# Mutating a nanobody against a DUF4326 protein, step by step

The target is a DUF4326 domain-containing protein from Actinomycetes, possibly just one domain of it: MTLIRPRRITRQRTRGWRKPAAAVIVDRTSRWGNPFTVAAALAASEDQARALCREQYRRWITEAVPGQPDVLGSGRRTFDRRWVRAHLHELRGRVLCCPCPAGSPCHADVLGELADLCA

The starting binder is a nanobody: DVQLQESGGGSVQAGGSLTLSCTASGLDTYNYAFGWYRQAPGKERELIATIINEPGTFYKDSVQGRFIITRDNTGDNTKSTVTLQMNRLKPEDTAVYYCNTVNMPSGTKTWGQGTRVTVSS

The site combines a target loop around F36, T37 and L42, a helical stretch carrying Q48, L52, Q56 and R59, and a patch running from V65 to S74. The nanobody approaches with its three binding loops, CDR1, CDR2 and CDR3. Numbering is sequential along each chain, with no antibody scheme.

Every structure and binding change here is a computational prediction, not an observation. Each step mutates the current lead, the best design so far, and is compared with it.

## 1. F58T

Is binding impaired by F58T?

Prediction: Yes, impaired. In the starting binder, F58 of CDR2 rests against target A44 and Q48. With threonine there, the model cannot place the binder reliably, perhaps because a small polar side chain covers too little of that surface. The starting design remains the lead.

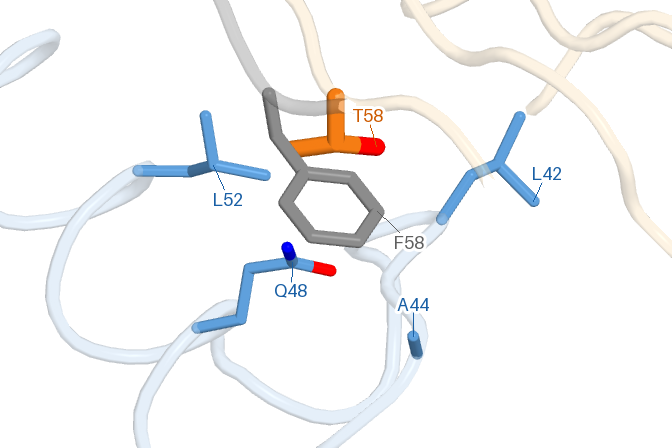
F58T near target L42, A44, Q48 and L52, with the old side chain gray, the new one orange and target residues blue. Each close-up shows one of several predicted models, with close polar atoms joined by dashes; the text follows the consensus of the predictions, so the two can differ.

## 2. Y30F, F58I, V102S and P105V

Weaker or stronger: the binder with Y30F, F58I, V102S and P105V?

Prediction: Much stronger. In CDR1, F30 sheds the tyrosine hydroxyl, keeps target V65 and Q68, and trades P66 for G67 and P69. I58 stays hydrophobic and shifts from target A44 toward L52.

In CDR3, S102 still touches target L42 and adds a hydrogen bond to the A40 backbone, which valine's side chain cannot make. V105, like the proline, meets target F36 and bonds to S74 through its backbone. No single mutation can take the credit, and all four carry forward into the new lead.

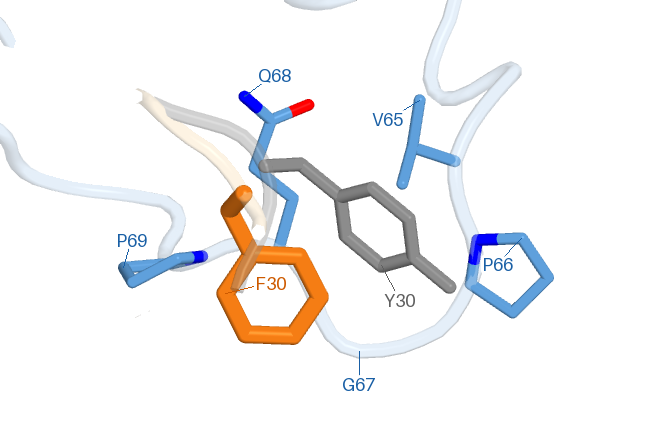
Y30F beside target V65, P66, G67, Q68 and P69.

## 3. A33I

What consequence does A33I have for binding to the target?

Prediction: Binding becomes stronger. Alanine at this CDR1 position reaches only target L42, while isoleucine spans L42 and L52. Binder T50 and I52 also gain contacts along the target helix. The larger hydrophobic side chain probably fills spare room between the two leucines. A33I joins the lead.

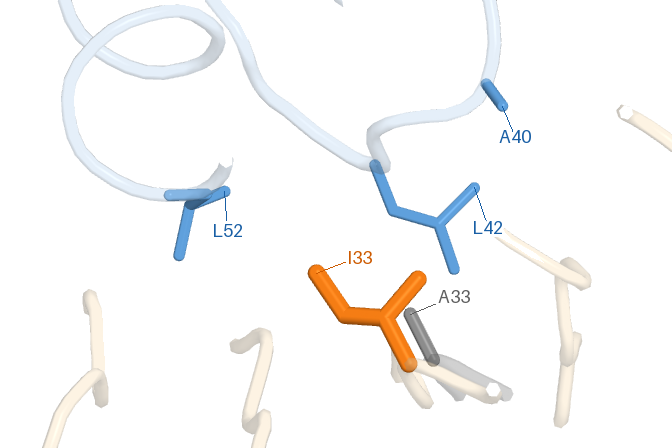
A33I with target A40, L42 and L52.

## 4. T101S and V105T

Would T101S and V105T leave the binder binding any differently from the current lead?

Prediction: No, essentially no differently. In CDR3, T101 only grazes target L42, and serine makes no lasting contact. T105, shaped much like valine, keeps target F36 and the backbone bond to S74, and also touches P35. Such conservative swaps seem tolerated, but neither is kept.

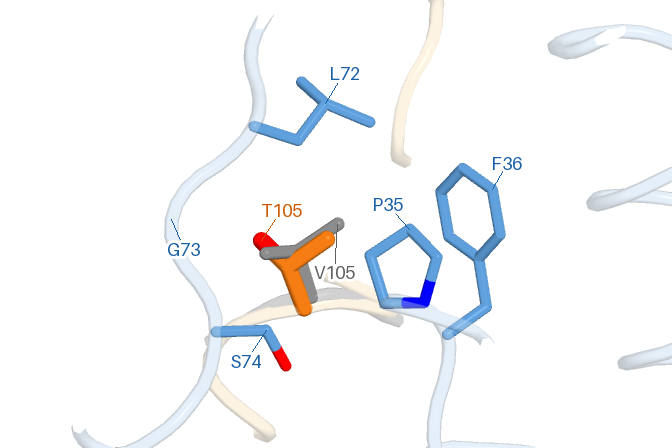
V105T near target P35, F36 and S74.

## 5. Y32T, G56L, S102Y and M104L

Is binding impaired by Y32T, G56L, S102Y and M104L?

Prediction: Yes, severely. In the lead, binder Y32 and G56 only brush the target helix. Binder S102 bonds to the target's A40 backbone, and M104 nestles among target F36, A41, L52, C53 and Q56 while pairing backbones with T37.

The variant has no dependable bound arrangement. Disturbing those two CDR3 residues is a plausible cause, though the four effects cannot be separated. The lead stands.

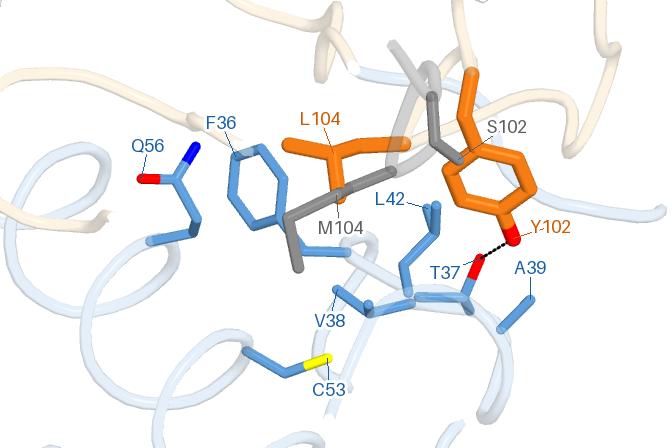
M104L and S102Y near target F36, T37, L42, C53 and Q56.

## 6. M104L and G107L

Weaker or stronger: the binder with M104L and G107L?

Prediction: Much weaker. Again the model finds no convincing placement. Leucine branches where methionine is slender and flexible, so it may fit poorly between target F36 and the helix. Binder G107 only skims target A40, but replacing a glycine could also distort CDR3. Both mutations are dropped.

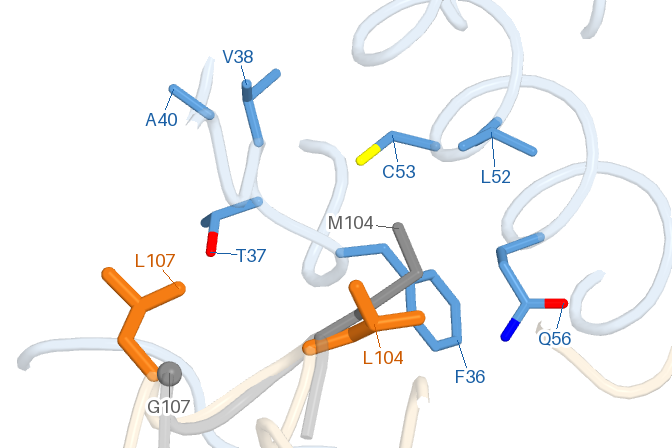
M104L and G107L with target F36, T37, A40, L52 and Q56.

## 7. F30G, Y32N, I33F and G56Y

What happens to binding with F30G, Y32N, I33F and G56Y?

Prediction: It becomes much weaker. Binder G30 makes backbone hydrogen bonds to target Q56 and Q68 but has no ring to cover the V65 patch. Binder F33 touches target Q56 instead of L42 and L52, and N32 loses tyrosine's faint contact.

Binder Y56 does reach target E55 and R59, and binder N31 gains hydrogen bonds. These additions apparently cannot make up for the lost hydrophobic contact, and the lead is unchanged.

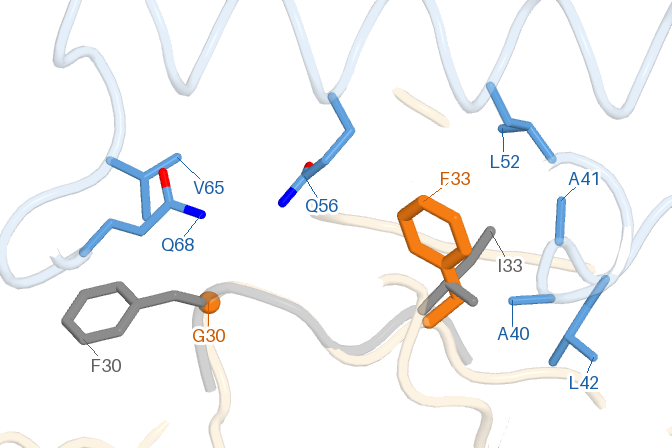
F30G and I33F with target L42, L52, Q56, V65 and Q68.

## 8. M104V

Would M104V make the binder bind any differently from the current lead?

Prediction: Yes, far more weakly. Valine still touches target F36 and Q56, but loses A41, L52, C53 and the backbone bond with T37. This mutation comes alone, so it shows that position 104 matters in itself. Methionine's reach seems to be needed, and it stays.

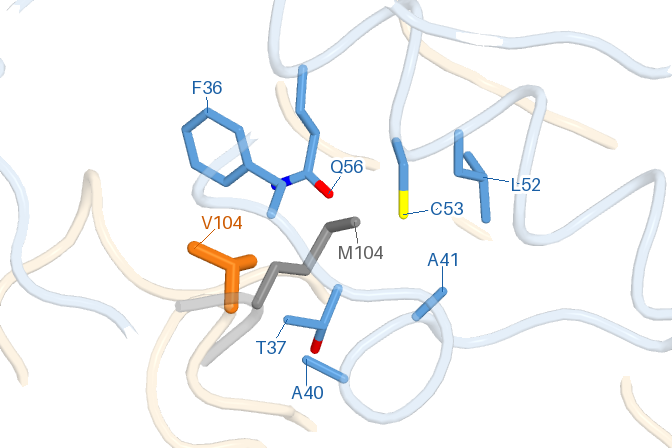
M104V among target F36, T37, A41, L52, C53 and Q56.

## 9. I52K

Is binding impaired by I52K?

Prediction: Yes, heavily. Binder I52 in CDR2 lies across target L52, E55, Q56 and R59, and lysine retains only L52. A salt bridge to E55 might look possible, but none appears. Isoleucine probably suits the carbon stretches of these polar side chains, whereas lysine brings positive charge near R59. The lead keeps isoleucine.

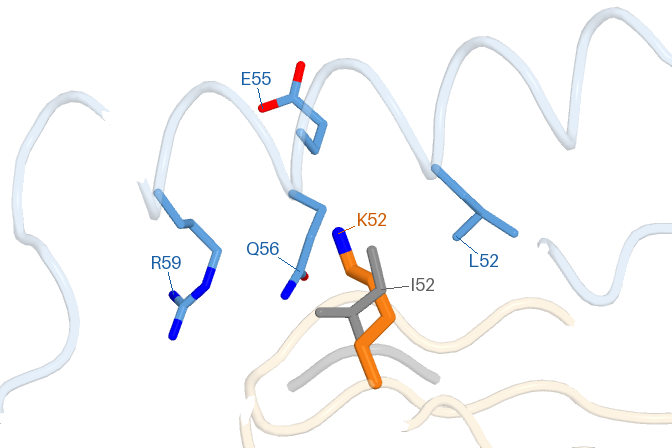
I52K beside target L52, E55, Q56 and R59.

## 10. F30Y and G35R

Weaker or stronger: the binder with F30Y and G35R?

Prediction: Much weaker. No trustworthy complex emerges. Binder F30 had covered the target's V65 patch, and G35, at the end of CDR1, had lain just within reach of target L42.

The starting design binds in the model with tyrosine at 30, so suspicion falls mainly on arginine, a long charged residue put where there was no side chain. Neither mutation is kept.

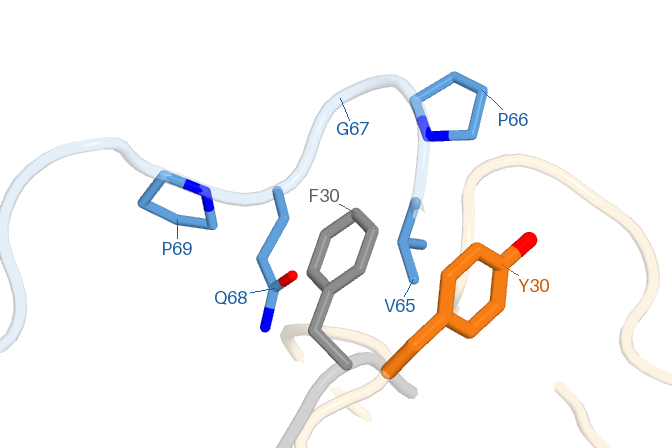
F30Y near target V65, G67, Q68 and P69, with the variant laid onto the earlier design's pose.

## 11. F30H, N31Y, N53Y and N103S

What do F30H, N31Y, N53Y and N103S do to binding?

Prediction: It becomes much weaker. Binder H30 hydrogen-bonds to target Q56, G67 and Q68 but gives up V65 and P69. Binder Y31 reaches target P69 and L72, Y53 leaves target R59 for V65, and S103 remains marginal beside target A40.

Meanwhile, binder M104 loses target A41 and L52. Gains at the edge may be coming at the center's expense, though no one mutation can be blamed. The lead holds.

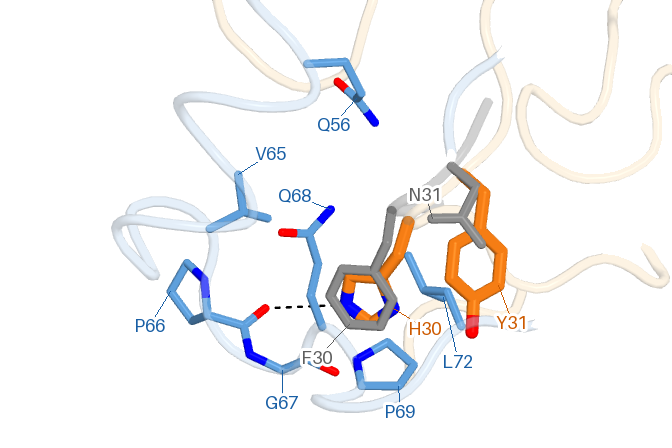
F30H and N31Y with target Q56, V65, G67, Q68, P69 and L72.

## 12. Y32N

Would Y32N change how well the binder binds, compared with the current lead?

Prediction: No, essentially not. This CDR1 tyrosine only grazes target Q56, and asparagine has no steady partner. The ring appears dispensable, which suggests that step 7's predicted loss came from its other mutations. The lead retains Y32.

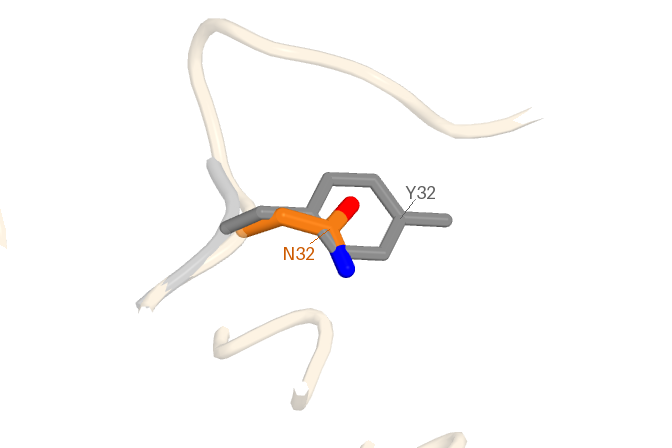
Y32N, with no target residue close enough to be drawn.

## 13. I58S and S102P

Is binding impaired by I58S and S102P?

Prediction: Yes, greatly. Binder S58 lets go of target Q48 and L52. P102 touches target A40 and L42 but lacks serine's hydrogen bond, and binder T50 loses its bond to the L42 backbone.

A small polar residue at 58 echoes step 1, although proline may also strain CDR3. Both mutations are discarded.

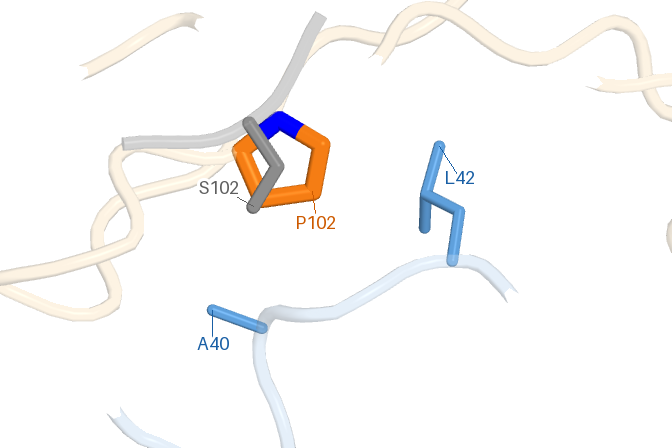
S102P beside target A40 and L42.

## 14. T50W

Weaker or stronger: the binder with T50W?

Prediction: Much weaker. Binder T50 in CDR2 hydrogen-bonds to the backbone of target L42 and sits against both L42 and L52. With tryptophan, the model cannot settle on a binding position. The large ring removes the hydroxyl and probably overfills the space, so threonine stays.

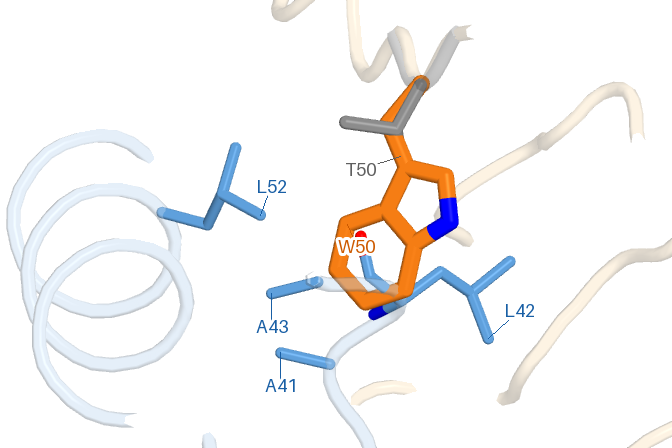
T50W near target A41, L42, A43 and L52, with the variant laid onto the earlier design's pose.

## 15. N100F and T101I

What consequence do N100F and T101I have for binding?

Prediction: It becomes much weaker. Both original CDR3 residues only skirt target L42. F100 now presses against it, while I101 makes no sustained contact.

Elsewhere, binder F30, T50 and I52 lose target V65, L52 and E55, respectively. Added bulk may nudge the nanobody out of position, but the contacts do not clearly explain so large a drop. The lead is unchanged.

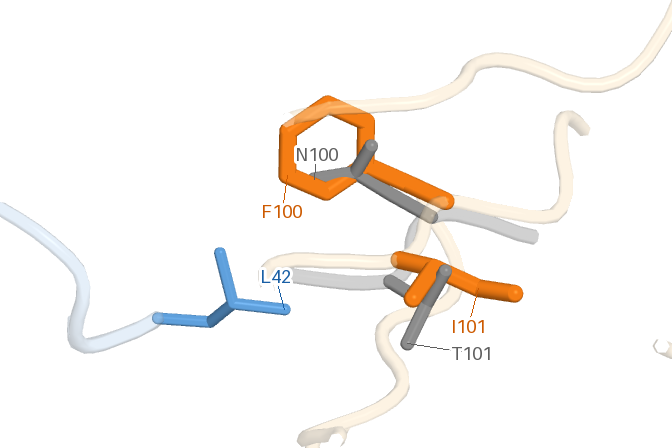
N100F and T101I next to target L42.

## 16. N31L and G56T

Would N31L and G56T leave the binder binding any differently from the current lead?

Prediction: Yes, more strongly. Two glancing contacts become firm ones: binder L31 in CDR1 meets target L72, and binder T56 in CDR2 rests against target E55. Binder F30 also shifts from target G67 and P69 toward Q56, R59 and W60.

Leucine is a natural partner for leucine, and the resettled ring may help too, but neither mutation is tested alone. Both enter the lead.

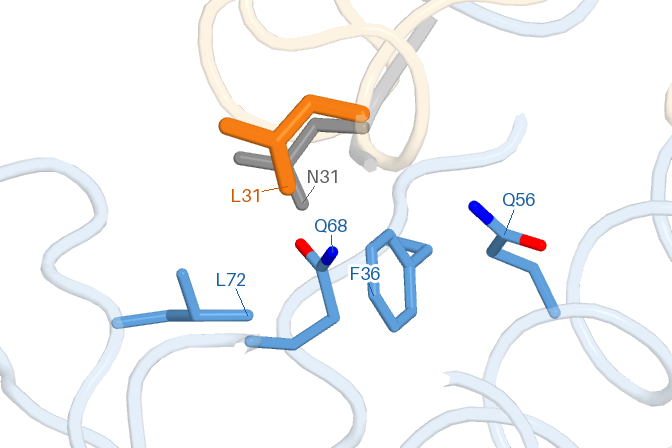
N31L with target F36, Q56, Q68 and L72.

## 17. N53F, N100Y, S102K and M104A

Is binding impaired by N53F, N100Y, S102K and M104A?

Prediction: Yes, severely. The model offers no reliable complex. In the lead, binder N53 touches target R59, N100 and S102 flank target L42, and M104 bridges target F36 and the helix.

Alanine removes most of that bridge, which could be enough given step 8. The three larger residues may add crowding. None is kept.

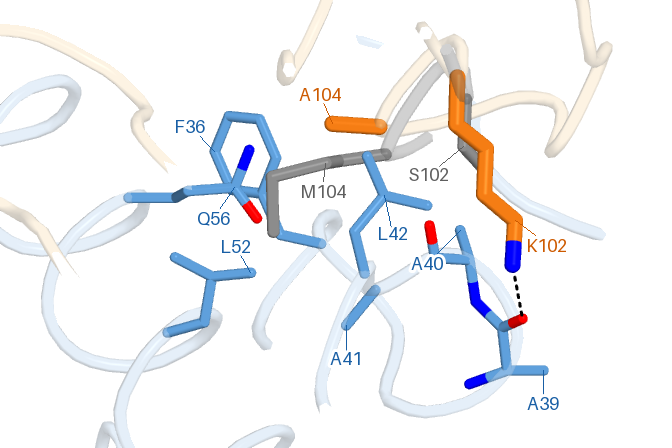
M104A and S102K near target F36, A40, L42, L52 and Q56.

## 18. I52L and S102A

Weaker or stronger: the binder with I52L and S102A?

Prediction: Neither. The binder's new leucine stays on the target helix, keeping Q56 and trading L52 and R59 for E55. Binder A102 still touches target L42 but loses the hydrogen bond to A40.

That bond therefore looks optional, and small size may matter more at 102. The lead stays as it is.

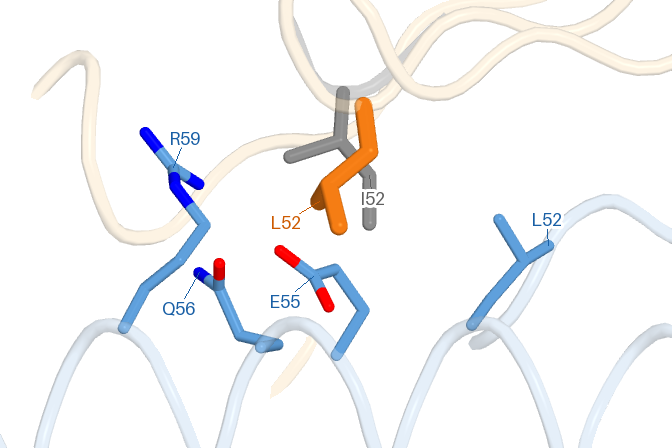
I52L beside target L52, E55, Q56 and R59.

## The final design

The best design overall comes from step 16 and is predicted to bind far more strongly than the start, with a confidently modeled interface. It carries Y30F, N31L, A33I, G56T, F58I, V102S and P105V.

Final sequence: DVQLQESGGGSVQAGGSLTLSCTASGLDTFLYIFGWYRQAPGKERELIATIINEPTTIYKDSVQGRFIITRDNTGDNTKSTVTLQMNRLKPEDTAVYYCNTSNMVSGTKTWGQGTRVTVSS

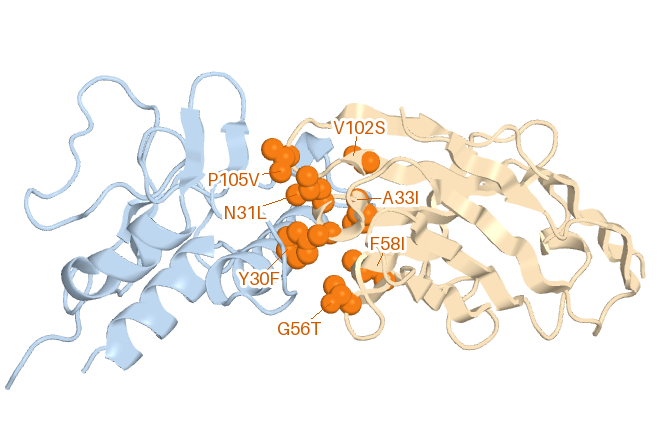
The whole final complex, with the target pale blue, the binder pale orange and side chains that differ from the start as orange spheres.

## What this target wants from a binder

The predictions favor a snug, mostly hydrophobic center. Binder M104 reaches between target F36, L52 and C53 and pairs backbones with T37, and every variant replacing it fares much worse. Isoleucine at binder 33 spans target L42 and L52, while a compact T50 bonds to the L42 backbone. Binder 102 does best with a small residue, serine or alanine.

Along the target helix, the predictions favor isoleucine or leucine at binder 52 and a sizable hydrophobic residue such as isoleucine at 58. At the edges they favor F30, L31 and T56, with valine or threonine at 105, though the evidence for these comes from combined mutations. Binder 32 appears forgiving.

The choices to avoid, according to the model, are lysine at binder 52, tryptophan at 50, a shorter side chain at 104 and small polar residues at 58. Bulk at 35, 100 or 102 is suspect too, although it is only tried alongside other changes. Extra hydrogen bonds at the rim do not rescue designs that lose their hydrophobic fit.